The target is a carrier domain-containing protein from Hyphomicrobiales, possibly just one domain of it.

Target sequence: MPEVLPGDELVAFLVRRIAALTKQDEASIGLETSLVDAGLQSIDAVLLCGEVEDAFQVELDPALIFDHETLGSFAAAVKGLMAA

Starting antibody Fv, numbered sequentially along each chain: VH: DVQLQESGPSLVKPSQTLSLTCSVTGDSITSGAWSWIRKFPGNRLEYMGFVYHRGKAYYNPSLKSRISITRDTSKNQYYLDLNSVTTEDTATYYCANFNLTYWGQGTLVTVSA VL: DIVLTQSPATLSVTPGNSVSLSCRASQSIGDMLHWYQQKSHESPRLLIKYASTLESGIPSRFSGSGSGTDFTLSINSVETEDFGMYFCQQSRHFPLTFGGGTKLEIK

Predicted complex (target, then binder):
Amino acid sequence: MPEVLPGDELVAFLVRRIAALTKQDEASIGLETSLVDAGLQSIDAVLLCGEVEDAFQVELDPALIFDHETLGSFAAAVKGLMAA
Amino acid sequence: DVQLQESGPSLVKPSQTLSLTCSVTGDSITSGAWSWIRKFPGNRLEYMGFVYHRGKAYYNPSLKSRISITRDTSKNQYYLDLNSVTTEDTATYYCANFNLTYWGQGTLVTVSA
Amino acid sequence: DIVLTQSPATLSVTPGNSVSLSCRASQSIGDMLHWYQQKSHESPRLLIKYASTLESGIPSRFSGSGSGTDFTLSINSVETEDFGMYFCQQSRHFPLTFGGGTKLEIK
Repeated sequence: MPEVLPGDELVAFLVRRIAALTKQDEASIGLETSLVDAGLQSIDAVLLCGEVEDAFQVELDPALIFDHETLGSFAAAVKGLMAA
Repeated sequence: DVQLQESGPSLVKPSQTLSLTCSVTGDSITSGAWSWIRKFPGNRLEYMGFVYHRGKAYYNPSLKSRISITRDTSKNQYYLDLNSVTTEDTATYYCANFNLTYWGQGTLVTVSA
Repeated sequence: DIVLTQSPATLSVTPGNSVSLSCRASQSIGDMLHWYQQKSHESPRLLIKYASTLESGIPSRFSGSGSGTDFTLSINSVETEDFGMYFCQQSRHFPLTFGGGTKLEIK
């Protein structure tokens, strides 16, 4: 399983929130985790985008998470928007 | 125990703006996400978009810049504005929560000269 | 957009018999497929969520199965109150989309 690197605050946040929303251990969630296969419901995915906006002061299209297959791909897209 | 009810005009002229209100009781619209859906003659359903936290909205690309979904949290209401309507926008309009478990009764809007 | 194709378009059945309605997605949507019933002059009513989970208050004669691209709604021993339109809806990809519907009518 891909592991979350220490010090990456966005990825750590996503791991924590996705684990809570899907009722899994954080250790089972990593960069290669499939958002669909992890059981993240569509409403939770939309609301998670809002949580990321609040926590990281970034503006996201709420559909962005639907465009990405993995946590890592989504996180990379968000990081790109944070750097802008 | 969540209830949604649409209100607004039943007849709109082409090129005008179609404006509808959804009144929500039994839950606060500040939690979750809230949708508009329409059903055309012939039973085709189209998801139009939603509004969620801080009043941000997402719109079906098929509606592009014609659509606006907004809310007023003090009234626990959210709204649909559809600009520049044509007869092809004639449909029954529904409001619903994001998961589409609670629906309003629907309101038929006819676009006709 | 994800296209959901429902078949048949119309299904005629004698009350008491069992039926199955098909919904096929244009690409995999996992289990994120939901079934609705809509009777004349009523709003859609959720029957099955996430392919197979029966919504609270829905009779147990309704069941759902499938994953990926092929989904089935089954009604065991159809009752007269079951006649109407049935729609599938996917929630994996935005925009959310609906199937074209299956009309269940008395034979």

All structures and binding effects here are computed, and only experiments could confirm them.

Problem. The starting design is the first reference, the best design so far. What does light-chain Arg92→Pro, in CDR-L3, do to it?

Solution. The variant ranks worse. Proline packs against the target's Val36 as arginine does, and light-chain Met32 gains contact with target Gly39, but heavy-chain Lys56 stops packing against target Glu53. Covering Val36 is apparently not enough, and arginine's reach or charge may matter.

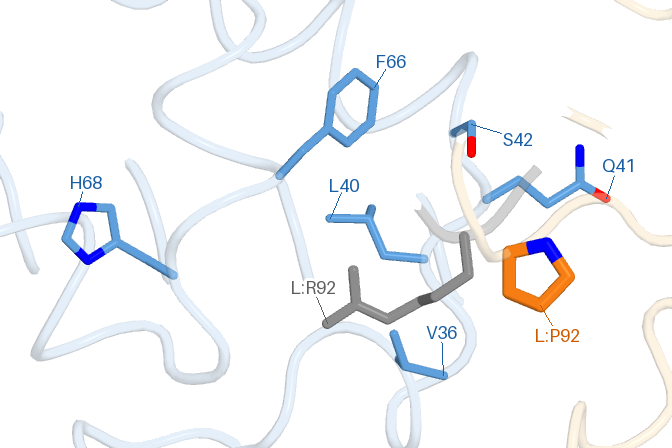
Light-chain Arg92→Pro, with the old side chain gray, the new one orange and target residues, including Val36 and Phe66, blue. The close-ups each come from a single predicted structure, whose polar contacts are dashed; only those that persist from model to model count as bonds in the text.

Problem. How does light-chain Arg92→Tyr fare?

Solution. This replacement is predicted to be deleterious. Tyrosine keeps the Val36 contact, and neighboring light-chain His93 gains a hydrogen bond to the backbone of target Phe66. Heavy-chain Lys56 again loses its packing on Glu53. An aromatic ring seems a poor substitute for a flexible, charged side chain here.

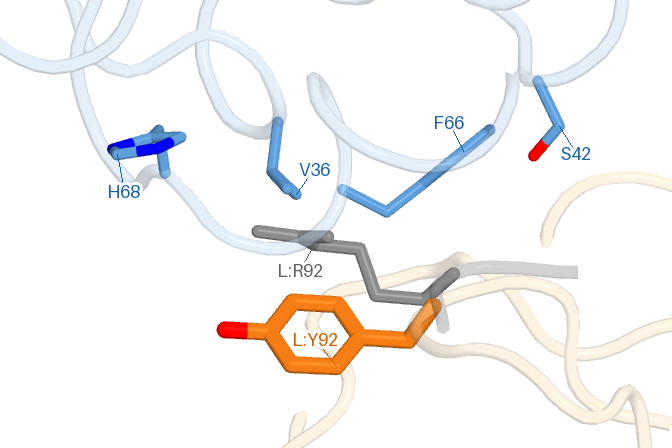
Light-chain Arg92→Tyr beside target Val36, Ser42, Phe66 and His68.

Problem. What follows from heavy-chain Asn99→Glu, in CDR-H3?

Solution. The modelled interface improves, and Glu99 is carried into the new reference. Both side chains rest against Ile43 on a target helix. Glutamate's extra methylene could suit that nonpolar neighbor, but it gains no partner, so the contacts leave the improvement unexplained.

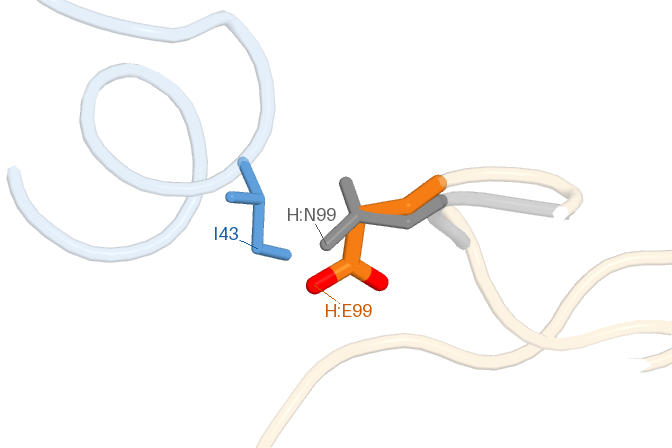
Heavy-chain Asn99→Glu next to target Ile43.

Problem. The next step is light-chain Ser91→Asn, in CDR-L3. What is its effect?

Solution. It is predicted to be neutral, and the reference keeps serine. Either residue hydrogen-bonds to target Ser42 through both backbone and side chain. Asparagine adds some packing on Ser42 without evident benefit, which suggests that the shared polar pairing is what counts.

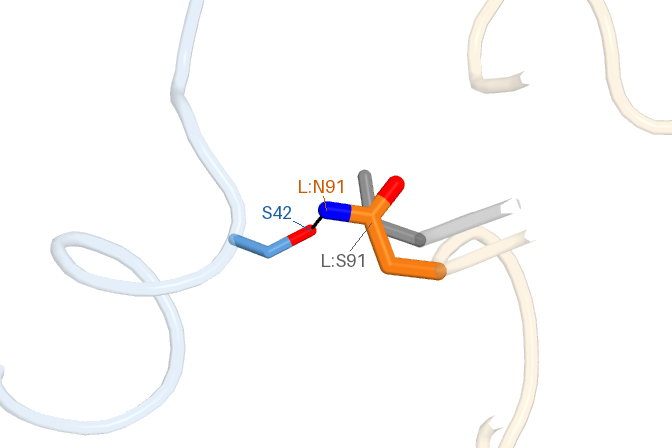
Light-chain Ser91→Asn next to target Ser42.

Problem. What happens with light-chain Arg92→Ile?

Solution. The variant is predicted to bind more weakly. In the current reference, Arg92 packs on Val36, hydrogen-bonds to the Phe66 backbone and forms a salt bridge with Glu69 in a target loop. Isoleucine retains only the packing, and light-chain Met32 loses its own contact with Val36. As with proline and tyrosine, the likely shortcoming is the lack of a long side chain with a positive tip.

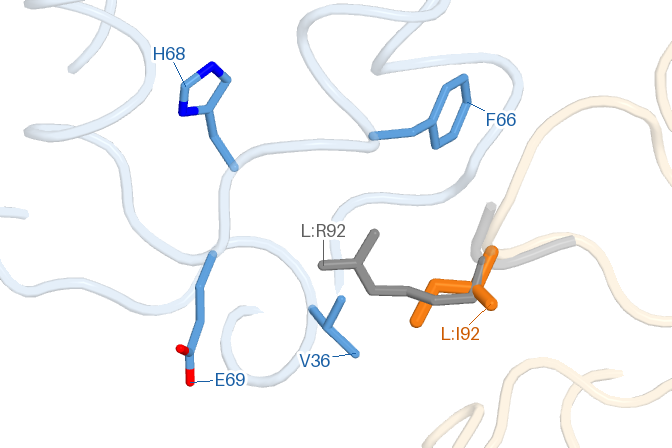
Light-chain Arg92→Ile among target Val36, Phe66, His68 and Glu69.

Problem. Where does heavy-chain Gly32→Val, in CDR-H1, leave the design?

Solution. It ranks worse. Glycine only grazes target Leu47, and valine makes no consistent target contact despite its size. The side-chain hydrogen bond from light-chain Ser91 to Ser42 also disappears. Added bulk may disturb the loop or the way the antibody sits.

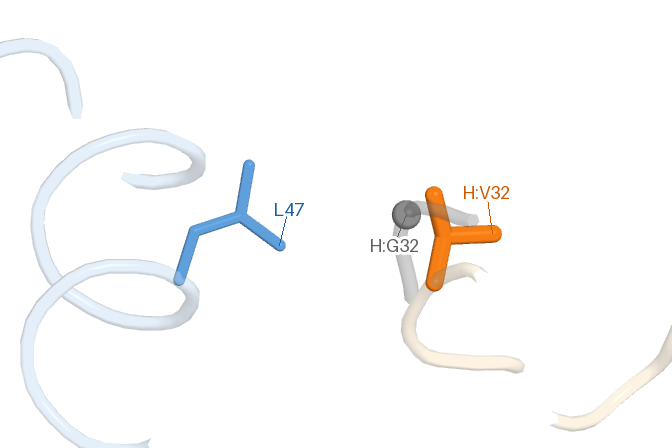
Heavy-chain Gly32→Val near target Leu47.

Problem. What comes of light-chain Phe94→His, in CDR-L3?

Solution. The result is a predicted loss. Histidine lies against the same helical target residues as phenylalanine, Ala63 and Phe66, while light-chain Ser91 loses its side-chain bond to Ser42. This patch is nonpolar, so a polar ring probably pays for leaving water without finding a partner.

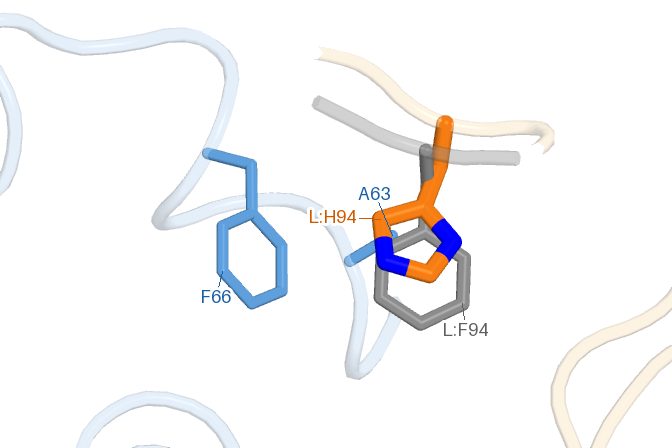
Light-chain Phe94→His against target Ala63 and Phe66.

Problem. How does the design respond to heavy-chain Tyr52→Phe, in CDR-H2?

Solution. The modelled interface deteriorates. Both rings pack on target Val46 and Pro62, and only the hydroxyl is removed. It may contribute to the local polar environment, but no lost contact accounts for the result.

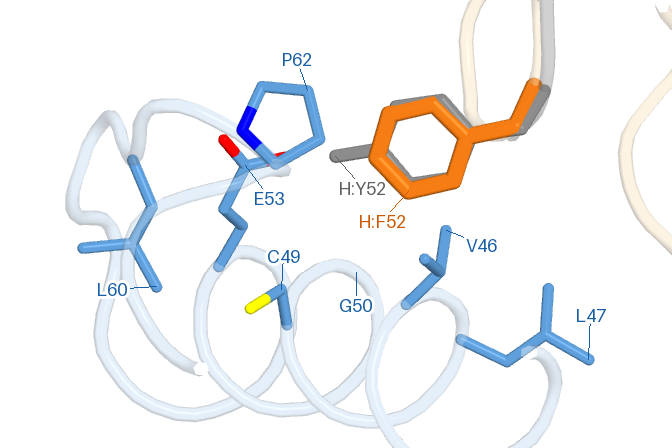
Heavy-chain Tyr52→Phe with target residues including Val46, Glu53, Leu60 and Pro62.

Problem. What does heavy-chain Gly32→Leu do?

Solution. This variant ranks far worse. Leucine gives up glycine's faint touch on Leu47 and finds no lasting contact, and light-chain Arg92 loses its hydrogen bond to the Phe66 backbone. Valine is costly and the larger leucine more so, suggesting that the position has little room or needs glycine's backbone freedom.

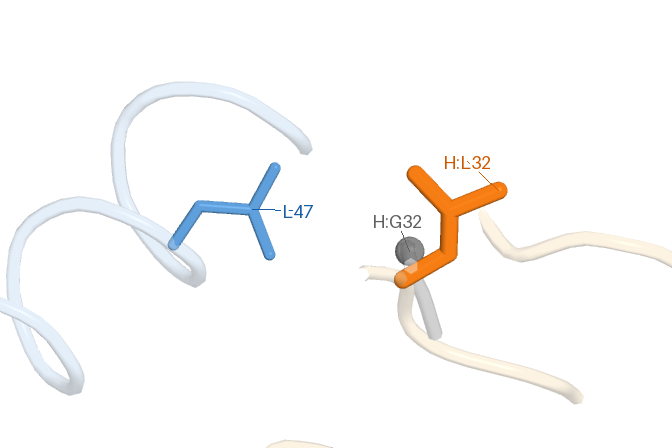
Heavy-chain Gly32→Leu near target Leu47.

Problem. What is the effect of heavy-chain Tyr58→Trp, in CDR-H2?

Solution. The variant is predicted to bind more tightly and becomes the reference, with Trp58 joining Glu99. In the preceding reference tyrosine packs on target Ala63, whereas tryptophan packs on the adjacent Pro62. Proline rings often sit well against aromatic faces, and the broad indole plausibly offers a better surface.

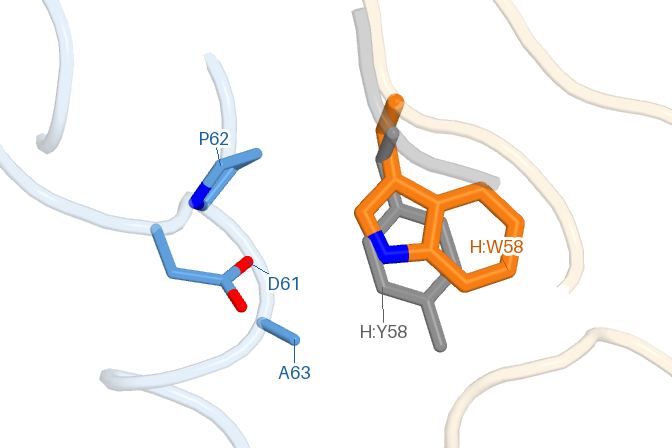
Heavy-chain Tyr58→Trp beside target Asp61, Pro62 and Ala63.

Problem. What results from heavy-chain Phe98→Gly, in CDR-H3?

Solution. The predicted loss is large. Phenylalanine covers target Ser42, Ile43 and Val46, while glycine merely brushes Ile43, and the antibody shifts on the target. In the heavy chain, Phe50 and Tyr52 leave Pro62 and pick up Ile43 and Leu47 respectively, Trp58 meets Phe66, and Glu99 loses Ile43. These new contacts do not compensate, so the ring appears to anchor the whole arrangement.

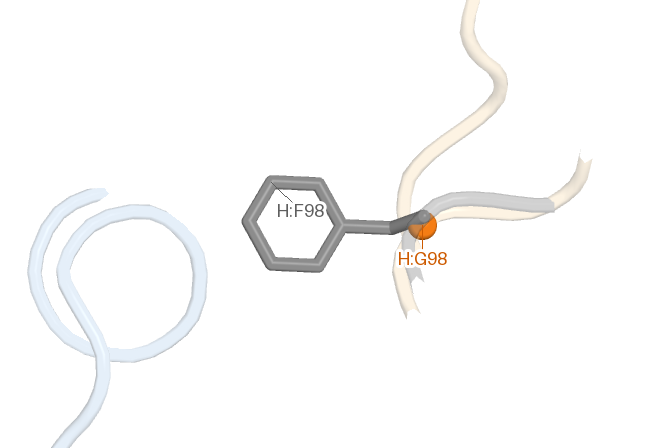
Heavy-chain Phe98→Gly, with the old binder laid onto the new pose and no target residue near enough to draw.

Problem. How does heavy-chain Arg54→Asn, in CDR-H2, turn out?

Solution. It ranks far worse. Arginine forms a salt bridge with Asp54 on a target helix, which the shorter, neutral asparagine cannot reproduce. The variant cannot be placed reliably on the target, so its contacts are unknown. The charge pair may help fix the antibody's position.

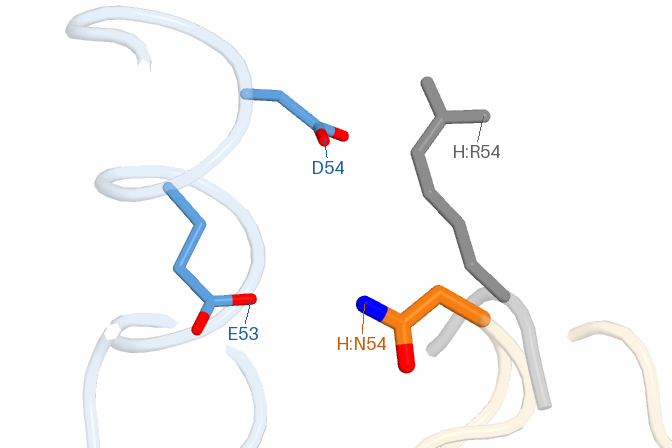
Heavy-chain Arg54→Asn near target Glu53 and Asp54, with the variant laid onto the earlier design's pose.

Problem. What does heavy-chain Phe98→Met bring?

Solution. The modelled interface deteriorates sharply. Methionine still reaches Ile43 and Val46 but misses Ser42. Heavy-chain Trp58 gains contact with Ala63, yet hydrogen bonds vanish from heavy-chain His53 to the target Gly50 backbone, from light-chain Tyr50 to the Ser42 backbone, and from the light-chain Ser91 side chain to Ser42. Taken with the glycine result, this points to a need for a broad, rigid ring, beyond simple hydrophobicity.

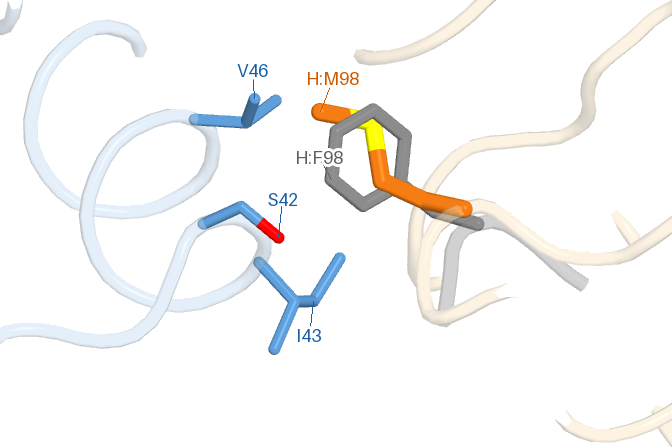
Heavy-chain Phe98→Met against target Ser42, Ile43 and Val46.

Problem. What follows from light-chain Tyr50→Phe, in CDR-L2?

Solution. Binding is predicted to weaken. The ring still packs on Gln41 in a target loop, but without the hydroxyl it cannot hydrogen-bond to the Ser42 backbone. Elsewhere in the light chain, Ser91 loses its side-chain bond to Ser42 and Phe94 its contact with Ala63. The cost may lie in this wider loosening.

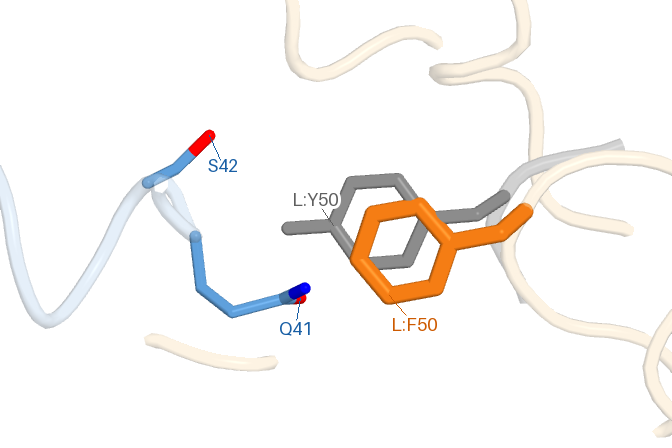
Light-chain Tyr50→Phe beside target Gln41 and Ser42.

Problem. How does light-chain Phe94→Leu fare?

Solution. The replacement is predicted to be beneficial and is kept. Leucine preserves the packing on Ala63 and Phe66, and light-chain His93 gains a hydrogen bond to the Phe66 backbone. Light-chain Tyr50 loses its bond to the Ser42 backbone, so that bond appears dispensable in this setting. Set beside histidine, the result suggests that the patch favors a nonpolar side chain and needs no ring.

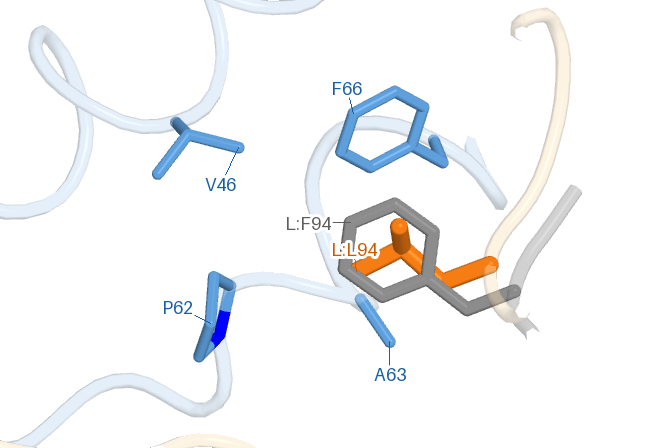
Light-chain Phe94→Leu among target Val46, Pro62, Ala63 and Phe66.

The best design overall combines heavy-chain Tyr58→Trp + Asn99→Glu with light-chain Phe94→Leu. It ranks far better than the start, and its interface is predicted with confidence. In this model, heavy-chain Trp58 also hydrogen-bonds to target Asp61, and heavy-chain His53 to target Asp54.

Final sequence: VH: DVQLQESGPSLVKPSQTLSLTCSVTGDSITSGAWSWIRKFPGNRLEYMGFVYHRGKAWYNPSLKSRISITRDTSKNQYYLDLNSVTTEDTATYYCANFELTYWGQGTLVTVSA VL: DIVLTQSPATLSVTPGNSVSLSCRASQSIGDMLHWYQQKSHESPRLLIKYASTLESGIPSRFSGSGSGTDFTLSINSVETEDFGMYFCQQSRHLPLTFGGGTKLEIK

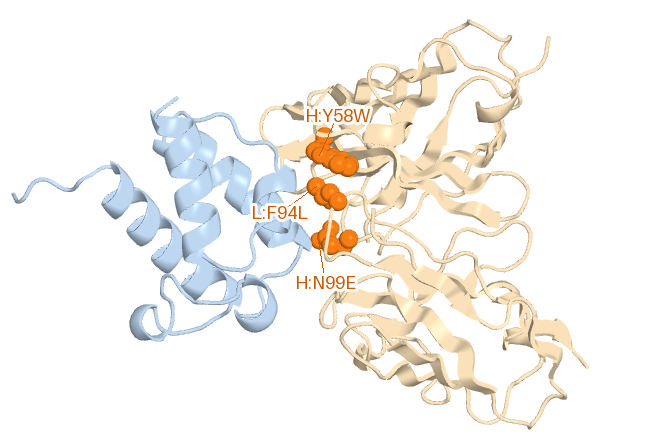
The final complex, with the target pale blue, the binder pale orange and side chains that differ from the start as orange spheres.

What does this target want from a binder? The predictions favor aromatic cover for its nonpolar helical surface. In the heavy chain, that means Phe98 over Ser42, Ile43 and Val46, Tyr52 alongside the untested Phe50 over Val46 and Pro62, and Trp58 on Pro62. Beside Ile43, heavy-chain Glu99 is preferred to asparagine, and the Ala63 and Phe66 patch is best served by light-chain Leu94.

Around this core, the models favor long, positive side chains: heavy-chain Arg54 at the target's Asp54, and light-chain Arg92 at Val36 and the Phe66 backbone. Heavy-chain Lys56, never varied, adds a salt bridge to Glu53. Target Ser42 is suited by a small hydrogen-bonding partner at light-chain position 91, either serine or asparagine.

The predictions argue against adding bulk at heavy-chain Gly32, giving up the ring of heavy-chain Phe98, replacing either arginine with a neutral residue, putting a polar ring at light-chain position 94, or removing the hydroxyl from heavy-chain Tyr52 or light-chain Tyr50.